The starting design was an antibody Fv, a pair of heavy-chain and light-chain variable domains, modelled against a TonB-dependent receptor from Rhodanobacteraceae. The target sequence may represent just one domain of that receptor.

Target sequence: MTNISGKTTNGFTYEGEYELIHADRVRWSATYRRDGIFFGMRHGGINELLGVSPGEVQQVVMDDIEFTWTQAG

Starting design: VH: DVHLQESGPGLVKPSQSLSLTCYVTGYSITRDGLFTWIRQFPGNKLEWMGYINFNGYSDYNPSLKNRISITRDTSKNQFFLKLNSVTAEDTASYYCAAQDLEGGKLSEYWGQGTTLTVSS VL: QIVLTQSPAIMSASPGEKVTLTCSASSTISTDALYWYQQKPGSSPKLWIYSTSNLASGVPARFSGSGSGTSYSLTISSLEAEDGASYFCHQYSSFSFTFGGGTKLEIK

Computed backbone of the complex, before any changes:
């Protein structure tokens, strides 16, 4: 289980965690805040990590976490 | 307005599989959110069973992972529960729910529940 | 898997009293991940408090939530007859989501 944090392009910060399951699947959870105020949690993952090296997994997860929060209209 | 409704067989024999459908109206299951199955046993204990999210990723309660499947049909805006090899211990009311819809203030909607009895 | 314990299973109180319901976790959980649900007979559970202390839409101001680590509480500052229900805590930590056993609050 790996802890992660970052920022979304629409102005939120997030804190989360992910777990690599076998070499090809990852699950994650994240909490989103703005100005210290809780806005929500999201849960997700990626079923097939095709072409993703071990060193790239964290960035792929962070991209998924950030996309998840920014795609809703 | 968002509405969820469960549908299923009501009665299943031991060792068979149960299959439930959650009908979702007023919100696309591919837009955002987490779509879950929860059951409530006689005596009122609640158990989270698993989810499918708006991207189609599923994850499950570890106690059920060997016999549960949660899937969806995005063209019908429905998601499904399949539970294999049922026993009398699976007798419960089954709920579907949608949560974390769109960013901002938390939104959560539950169906009315459907009772499933496992009996010989 | 994190176990949530709510005791007692049944509690009685009179209108106007302050009531505190407790939820103990078997290990530390994030305050973001601790929710409370209210359920009345014949109805599905309703989200009541999210992320430990935030009231869901429509929840009366007499309700509050607090806690951290392994110890969480739901408090009703002045009980009203309509508050008779079962209350469940629920947590969304570490890829395993669990409910407490619930406390049934009965109005005298």
């Amino acid at each position: 289980m790996t802890n992660i944090s970052g920022k979304t392009t629409n102005g939120f910060t997030y804190e989360g965690e992910y777990e690599l399951i076998h070499a090809d699947r990852v699950r994650w959870s994240a909490t989103y805040r703005r100005d210290g105020i809780f806005f929500g949690m999201r849960h997700g993952g990626i079923n097939e990590l095709l072409g993703v090296s071990p060193g790239e997994v964290q960035q792929v997860v962070m991209d998924d976490i950030e996309f998840t929060w920014t795609q809703a209209g | 307005d968002v509405h969820l409704q469960e549908s299923g067989p009501g009665l299943v024999k031991p060792s068979q599989s149960l299959s439930l459908t959650c009908y979702v109206t007023g919100y696309s299951i591919t837009r955002d959110g987490l779509f879950t199955w929860i059951r409530q046993f006689p005596g009122n204990k609640l158990e989270w069973m698993g989810y499918i999210n708006f991207n189609g990723y599923s994850d499950y309660n570890p106690s059920l992972k060997n016999r549960i499947s949660i899937t969806r049909d995005t063209s019908k805006n429905q998601f499904f529960l399949k539970l294999n090899s049922v026993t009398a211990e699976d007798t419960a009311s089954y709920y579907c729910a949608a949560q974390d819809l769109e960013g901002g203030k938390l939104s959560e909607y539950w169906g009315q529940g459907t009772t499933l009895t496992v009996s010989s | 898997q994190i176990v949530l314990t709510q005791s007692p299973a049944i509690m009685s109180a009179s209108p106007g009293e302050k009531v505190t319901l407790t939820c103990s976790a078997s290990s530390t959980i994030s305050t973001d991940a601790l929710y409370w649900y209210q359920q009345k007979p014949g109805s599905s559970p309703k989200l009541w408090i999210y992320s430990t202390s935030n009231l869901a839409s429509g929840v009366p101001a007499r309700f509050s939530g607090s806690g951290s680590g392994t110890s969480y509480s739901l408090t009703i500052s002045s009980l009203e007859a309509e508050d008779g229900a079962s209350y469940f805590c629920h947590q969304y930590s570490s890829f395993s989501f669990t409910f407490g056993g619930g406390t049934k609050l009965e109005i005298k």

Every structure and outcome here came from computational prediction, and none from an experiment. Residues are numbered sequentially along each chain, not by a standard antibody scheme.

The Fv lay across a group of target strands. Heavy-chain L34 and Y51 and light-chain F97 gathered around target H43, whose backbone was hydrogen-bonded to heavy-chain N53. Heavy-chain Y57 covered target R27 and the stretch from G44 to N47, while heavy-chain F54 reached T68 on a target helix. The light chain contacted target F38 and M41 and laid its F95 near the target's N-terminus. Salt bridges joined heavy-chain D32 to target R42, heavy-chain D59 to target R27, and light-chain D32 to target R33.

Each variant added a single mutation to the baseline, meaning the best design found up to that point, and was compared with it.

## Heavy-chain R31T

Replacing R31 in CDR-H1 with threonine was predicted to impair binding severely. The arginine had only grazed target Q71, yet the variant could not be placed on the target with confidence. So faint a contact does not explain so large an effect. Threonine, which branches close to the backbone, may have altered the loop's shape, but the uncertain model could not establish this. The starting design remained the baseline.

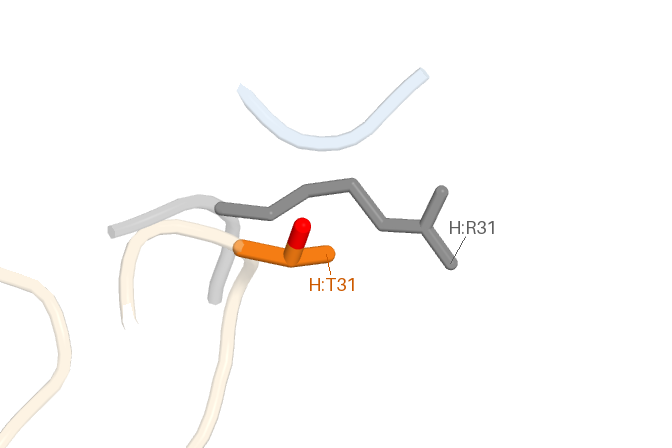
Heavy-chain R31T is overlaid on the earlier design's pose, with the old side chain gray and the new one orange; target residues, blue in these close-ups, are too distant to appear here. These views use one predicted model apiece and draw its polar contacts as dashes; only those that persist from model to model count as bonds in the text.

## Heavy-chain L34E

With glutamate in place of L34, also in CDR-H1, the modelled interface improved. Leucine had simply rested against target H43. Glutamate kept that packing and formed hydrogen bonds to both the histidine's side chain and its backbone. Elsewhere, heavy-chain D32 lost its salt bridge to target R42, and light-chain F95 lost contact with target Y18 and E19.

Histidine and the exposed backbone beside it offer polar groups that leucine cannot pair with, so this site may be better suited to a polar residue. L34E was carried forward.

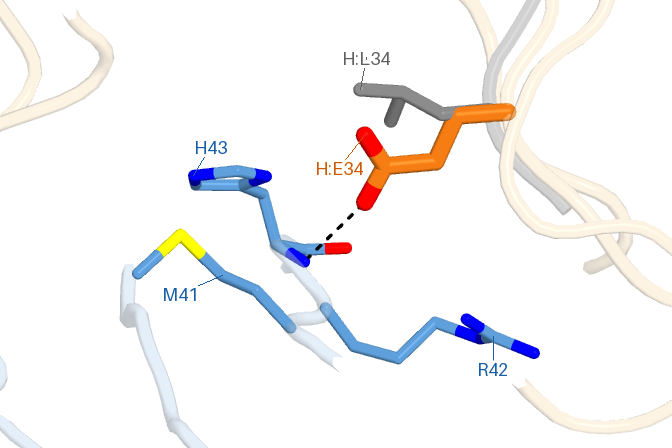
Heavy-chain L34E is shown with target M41, R42 and H43.

## Light-chain F95L

The CDR-L3 mutation F95L left predicted binding essentially unchanged. Leucine packed against the same target residues as phenylalanine, namely M1, R27, W28 and S29, and its backbone added a hydrogen bond to R27. The salt bridge from heavy-chain D32 to target R42 returned, as did a contact between light-chain A33 and target M41, without net benefit. This patch apparently accepted a nonpolar side chain with or without an aromatic ring. The baseline kept F95.

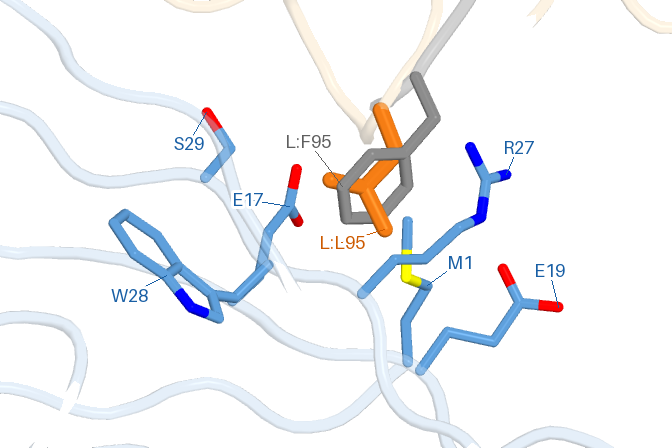
Light-chain F95L is shown with target M1, E17, E19, R27, W28 and S29.

## Heavy-chain N55Y

A variant carrying N55Y in CDR-H2 outperformed the baseline in silico. Asparagine had made only marginal contact with F67 and T68 on the target helix. Tyrosine packed against D64 of that helix, hydrogen-bonded to it, and also hydrogen-bonded to the backbone of target G45 on a nearby strand. Light-chain A33 regained its contact with target M41 as well.

The likely advantage was reach. Tyrosine holds a hydroxyl, able both to donate and to accept hydrogen bonds, at the end of a rigid ring, and here it could engage helix and strand together. N55Y joined L34E in the baseline.

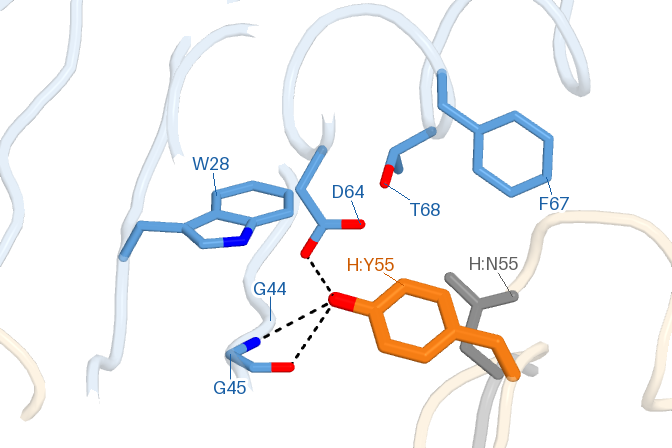
Heavy-chain N55Y is shown with target W28, G44, G45, D64, F67 and T68.

## Heavy-chain Y57V

The modelled interface deteriorated when Y57 in CDR-H2 became valine. Tyrosine had hydrogen-bonded to target R25 and spread over R27, G44, G45, I46 and N47. Valine touched only G45, and light-chain A33 also slipped away from target M41.

Glycines leave a strand's surface open, allowing a flat ring to lie close to the backbone. A short, branched side chain was probably unable to cover that area. Y57 was retained.

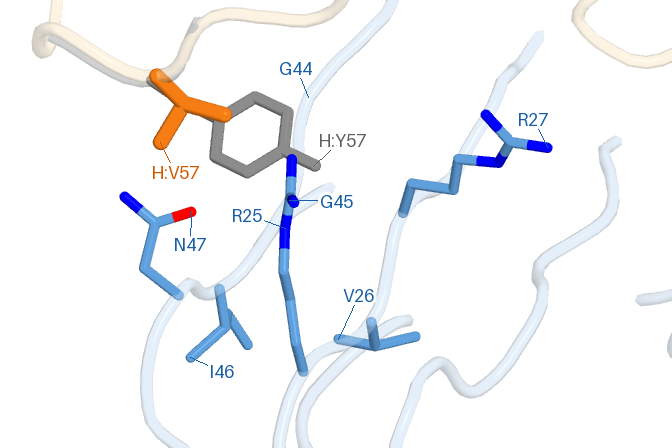
Heavy-chain Y57V is shown with target R25, V26, R27, G44, G45, I46 and N47.

## Heavy-chain E34S

Changing the newly introduced E34 to serine made little difference in silico. Glutamate had packed against target R42 and H43 and hydrogen-bonded to the latter, whereas serine made no consistent target contact. The surroundings shifted too. Heavy-chain N53 lost its bond to the target H43 backbone, and heavy-chain L101 left target W69. Meanwhile heavy-chain D32 traded a backbone hydrogen bond to target R42 for a salt bridge, heavy-chain D100 bonded to R42 through its backbone, and heavy-chain Y55 reached target T68.

The glutamate's hydrogen bonds thus appeared dispensable. Either the new contacts compensated, or some of the benefit of L34E had come from removing leucine from a polar site. The baseline kept E34.

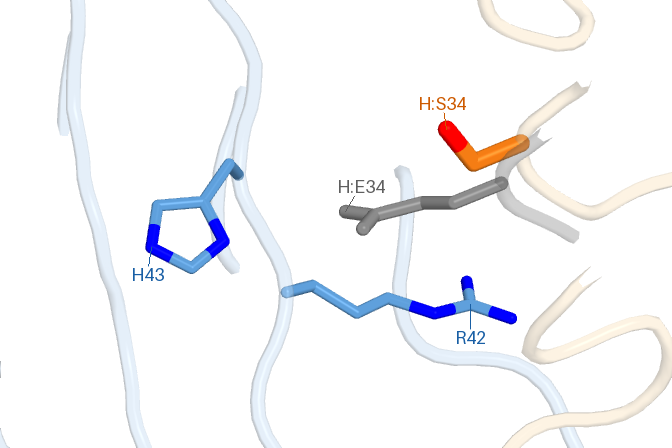
Heavy-chain E34S is shown with target R42 and H43.

## Heavy-chain D32N

D32N, which removed a negative charge from CDR-H1, was predicted neither to improve nor to impair binding. In this baseline, the aspartate bonded to target R42 through its backbone and packed against Q71 and A72. Asparagine hydrogen-bonded to R42 and to the backbone of target T68, while staying against A72. A neutral polar group of similar size evidently sufficed, which suggests that the charge was not essential. The mutation was not adopted.

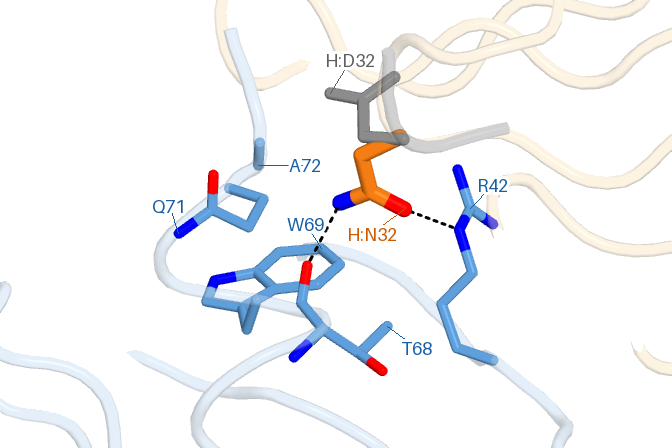
Heavy-chain D32N is shown with target R42, T68, W69, Q71 and A72.

## Heavy-chain L101G

The variant with glycine at CDR-H3 position 101 performed about as well as the baseline in silico. Leucine had packed against target W69, while glycine merely brushed target R42. Leucine against tryptophan can be a useful hydrophobic pairing, but this one seemed to contribute little, since the entire side chain could be removed without a clear cost. L101 stayed in the baseline.

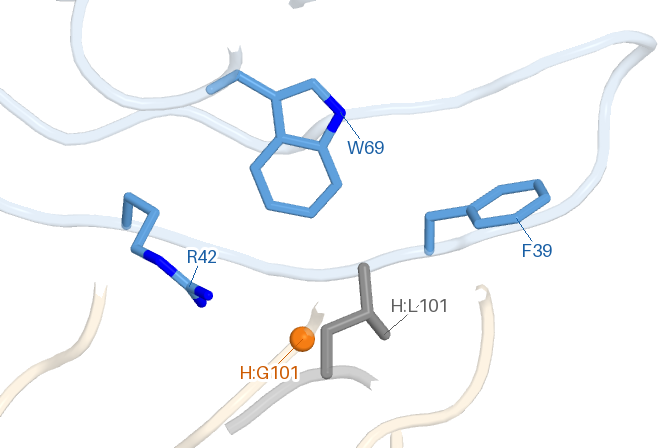
Heavy-chain L101G is shown with target F39, R42 and W69.

## Light-chain N54S

After N54S in CDR-L2, the modelled interface was no better and no worse. Asparagine had been at the very edge of contact with target F38, and serine had no stable partner. Heavy-chain L106 picked up a contact with F38, the backbone bond to target R42 passed from heavy-chain D32 to D100, and heavy-chain L101 left target W69. Position 54 appeared peripheral, with little to choose between these small polar residues. The baseline was unchanged.

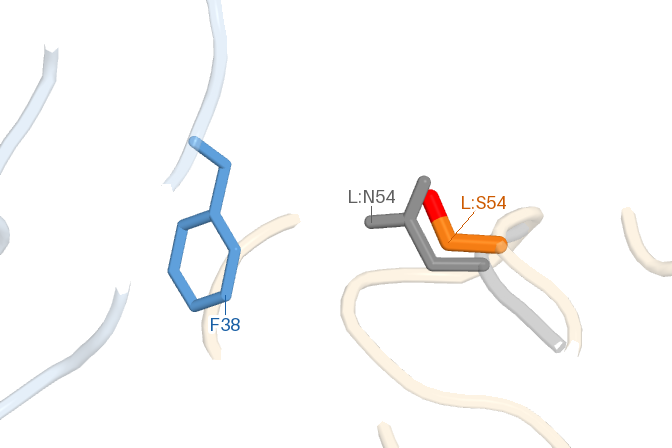
Light-chain N54S is shown with target F38.

## Light-chain F95R

Arginine at position 95 of CDR-L3 was predicted to impair binding. It kept phenylalanine's packing against target M1 and R27 and formed a salt bridge with target E19. However, it gave up target W28 and S29 and brought its positive charge close to that of R27.

Repulsion and lost packing probably outweighed the new ion pair. An acidic target residue does not necessarily favor a basic partner when another basic residue lies beside it. F95 was retained.

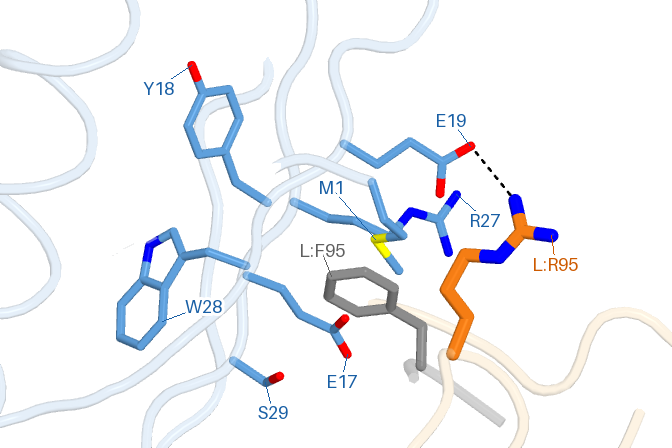
Light-chain F95R is shown with target M1, E17, Y18, E19, R27, W28 and S29.

## Heavy-chain Q99D

Introducing Q99D into CDR-H3 improved the modelled interface. Neither residue made much direct contact: glutamine skimmed target M41, and aspartate skimmed target R42. The larger changes lay nearby. Heavy-chain L106 packed against target M41, the backbone of light-chain Y92 hydrogen-bonded to target H43, and heavy-chain D32 exchanged its backbone bond to target R42 for a salt bridge. Heavy-chain E34 no longer packed against R42, nor heavy-chain L101 against target W69.

The effect may have been indirect, with a shorter, negative side chain suiting the vicinity of R42 and letting the loops settle differently. The restored salt bridge was unlikely to be the whole reason, as it had also appeared in variants that brought no gain. Q99D entered the baseline alongside L34E and N55Y.

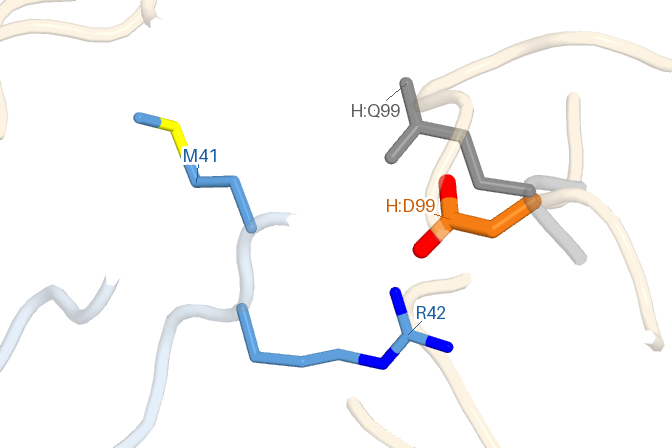
Heavy-chain Q99D is shown with target M41 and R42.

## Heavy-chain N53D

The CDR-H2 variant N53D underperformed the baseline in silico by a wide margin. Asparagine had hydrogen-bonded to the backbone of target H43, but aspartate scarcely reached that residue. Its heavy-chain neighbors also lost contacts: Y51 with the target G44 backbone, F54 with target F67, and Y57 with target I46. Light-chain F95 gained a contact with target E19.

Asparagine can donate a hydrogen bond to a backbone carbonyl, which aspartate ordinarily cannot. Yet this bond had vanished harmlessly in the E34S variant, so its loss alone is an incomplete explanation. More plausibly, a poorly paired negative charge near heavy-chain E34 unsettled the whole loop. N53 was retained.

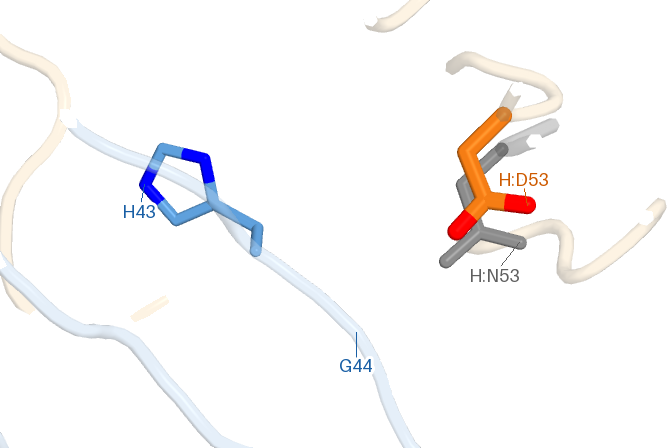
Heavy-chain N53D is shown with target H43 and G44.

## Heavy-chain Y55T

Substituting threonine for Y55 in CDR-H2 was predicted to impair binding. Tyrosine's hydrogen bonds to target D64 and the G45 backbone disappeared, along with its packing on D64, and threonine found no lasting contact. Heavy-chain F54 also lost target F67. Threonine has a hydroxyl too, but holds it close to the backbone. Together with the earlier result for asparagine, this suggested that polarity was insufficient without tyrosine's length and bulk. The baseline kept Y55.

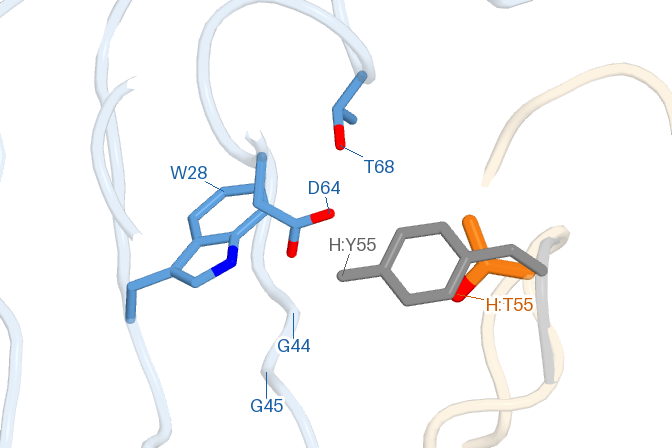
Heavy-chain Y55T is shown with target W28, G44, G45, D64 and T68.

## Heavy-chain Y57F

With Y57F in CDR-H2, predicted binding held steady. Phenylalanine could not form tyrosine's hydrogen bond to target R25, but it packed against that residue and still covered target R27 and G44 through N47. Elsewhere, heavy-chain E34 touched target R42, light-chain F95 touched target E19, and light-chain A33 left target M41.

Set beside Y57V, this variant separated the roles of ring and hydroxyl. The broad ring appeared to matter, while the hydroxyl was optional. Y57 remained in the baseline.

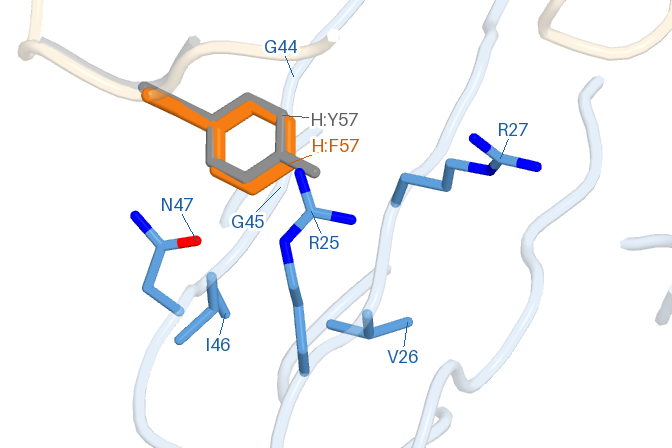
Heavy-chain Y57F is shown with target R25, V26, R27, G44, G45, I46 and N47.

## Light-chain F95W

The CDR-L3 variant F95W matched the baseline in silico. Like phenylalanine, tryptophan packed against target M1, R27 and W28, but it left S29 and extended over E17, Y18 and E19. The wider footprint brought no evident advantage. Leucine, phenylalanine and tryptophan had now fared alike where arginine had fared worse, pointing to a preference for hydrophobic bulk with latitude in shape. The mutation was not carried forward.

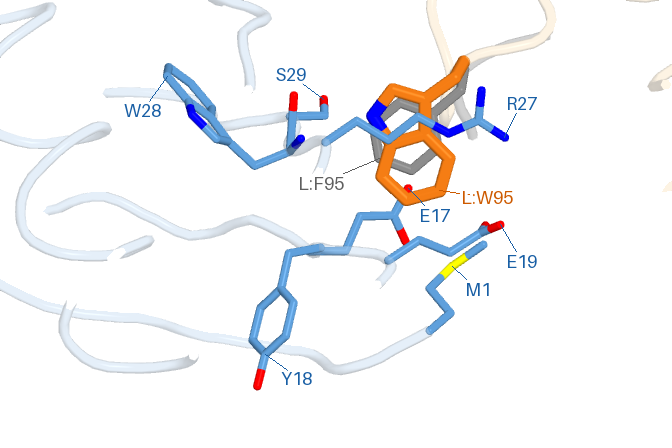
Light-chain F95W is shown with target M1, E17, Y18, E19, R27, W28 and S29.

## Light-chain Y92H

Exchanging Y92 in CDR-L3 for histidine had no appreciable effect on the modelled interface. Both residues packed against target H43 and hydrogen-bonded to it through their own backbone. A backbone bond can survive a change of side chain, and the smaller ring apparently supplied enough packing. The baseline kept Y92.

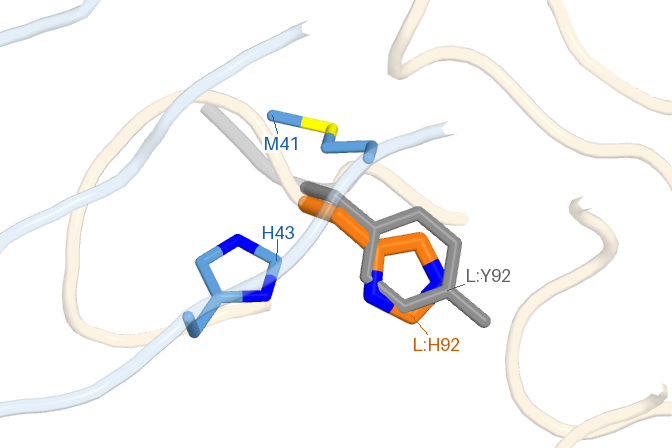
Light-chain Y92H is shown with target M41 and H43.

## The resulting design

The best design carried heavy-chain L34E, N55Y and Q99D, with the light chain unchanged. It far outperformed the starting design in silico, and its interface was predicted with confidence.

Final design: VH: DVHLQESGPGLVKPSQSLSLTCYVTGYSITRDGEFTWIRQFPGNKLEWMGYINFYGYSDYNPSLKNRISITRDTSKNQFFLKLNSVTAEDTASYYCAADDLEGGKLSEYWGQGTTLTVSS VL: QIVLTQSPAIMSASPGEKVTLTCSASSTISTDALYWYQQKPGSSPKLWIYSTSNLASGVPARFSGSGSGTSYSLTISSLEAEDGASYFCHQYSSFSFTFGGGTKLEIK

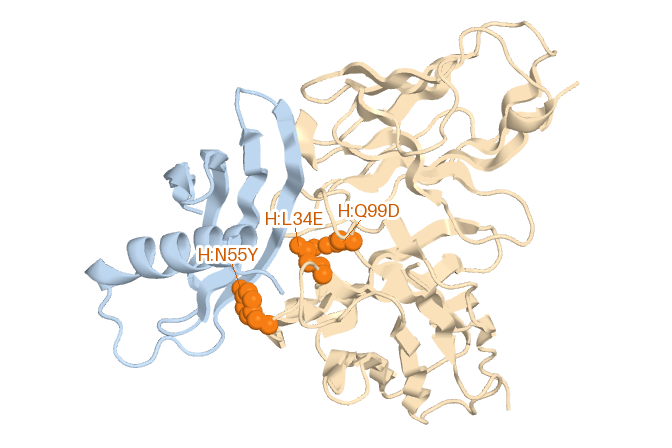
The whole final complex is shown with the target pale blue, the binder pale orange, and side chains that differ from the start as orange spheres.

## What the predictions favored

The modelled interface centered on the target strand running from M41 to I46. Target H43 was enclosed by heavy-chain E34, Y51 and N53 and light-chain Y92 and F97. Here the predictions favored a polar residue at heavy-chain 34, either glutamate or serine, and asparagine at heavy-chain 53. Near target R42, they preferred aspartate to glutamine at heavy-chain 99 and accepted aspartate or asparagine at heavy-chain 32.

Large side chains were favored around this center: tyrosine at heavy-chain 55 to span target G45 and D64, an aromatic ring at heavy-chain 57 to cover G44 through N47, and a sizeable hydrophobic residue at light-chain 95 against target M1, R27 and W28. Heavy-chain 101 and light-chain 54 and 92 tolerated the substitutions tried. Salt bridges from heavy-chain D59 to target R25 and R27, and from light-chain D32 to target R33, were present in the final model, but their importance went untested.

The predictions argued against short side chains at heavy-chain 55 and 57 and against arginine at light-chain 95, beside target R27. They argued most strongly against aspartate at heavy-chain 53 and, for reasons the contacts left unclear, threonine in place of heavy-chain R31.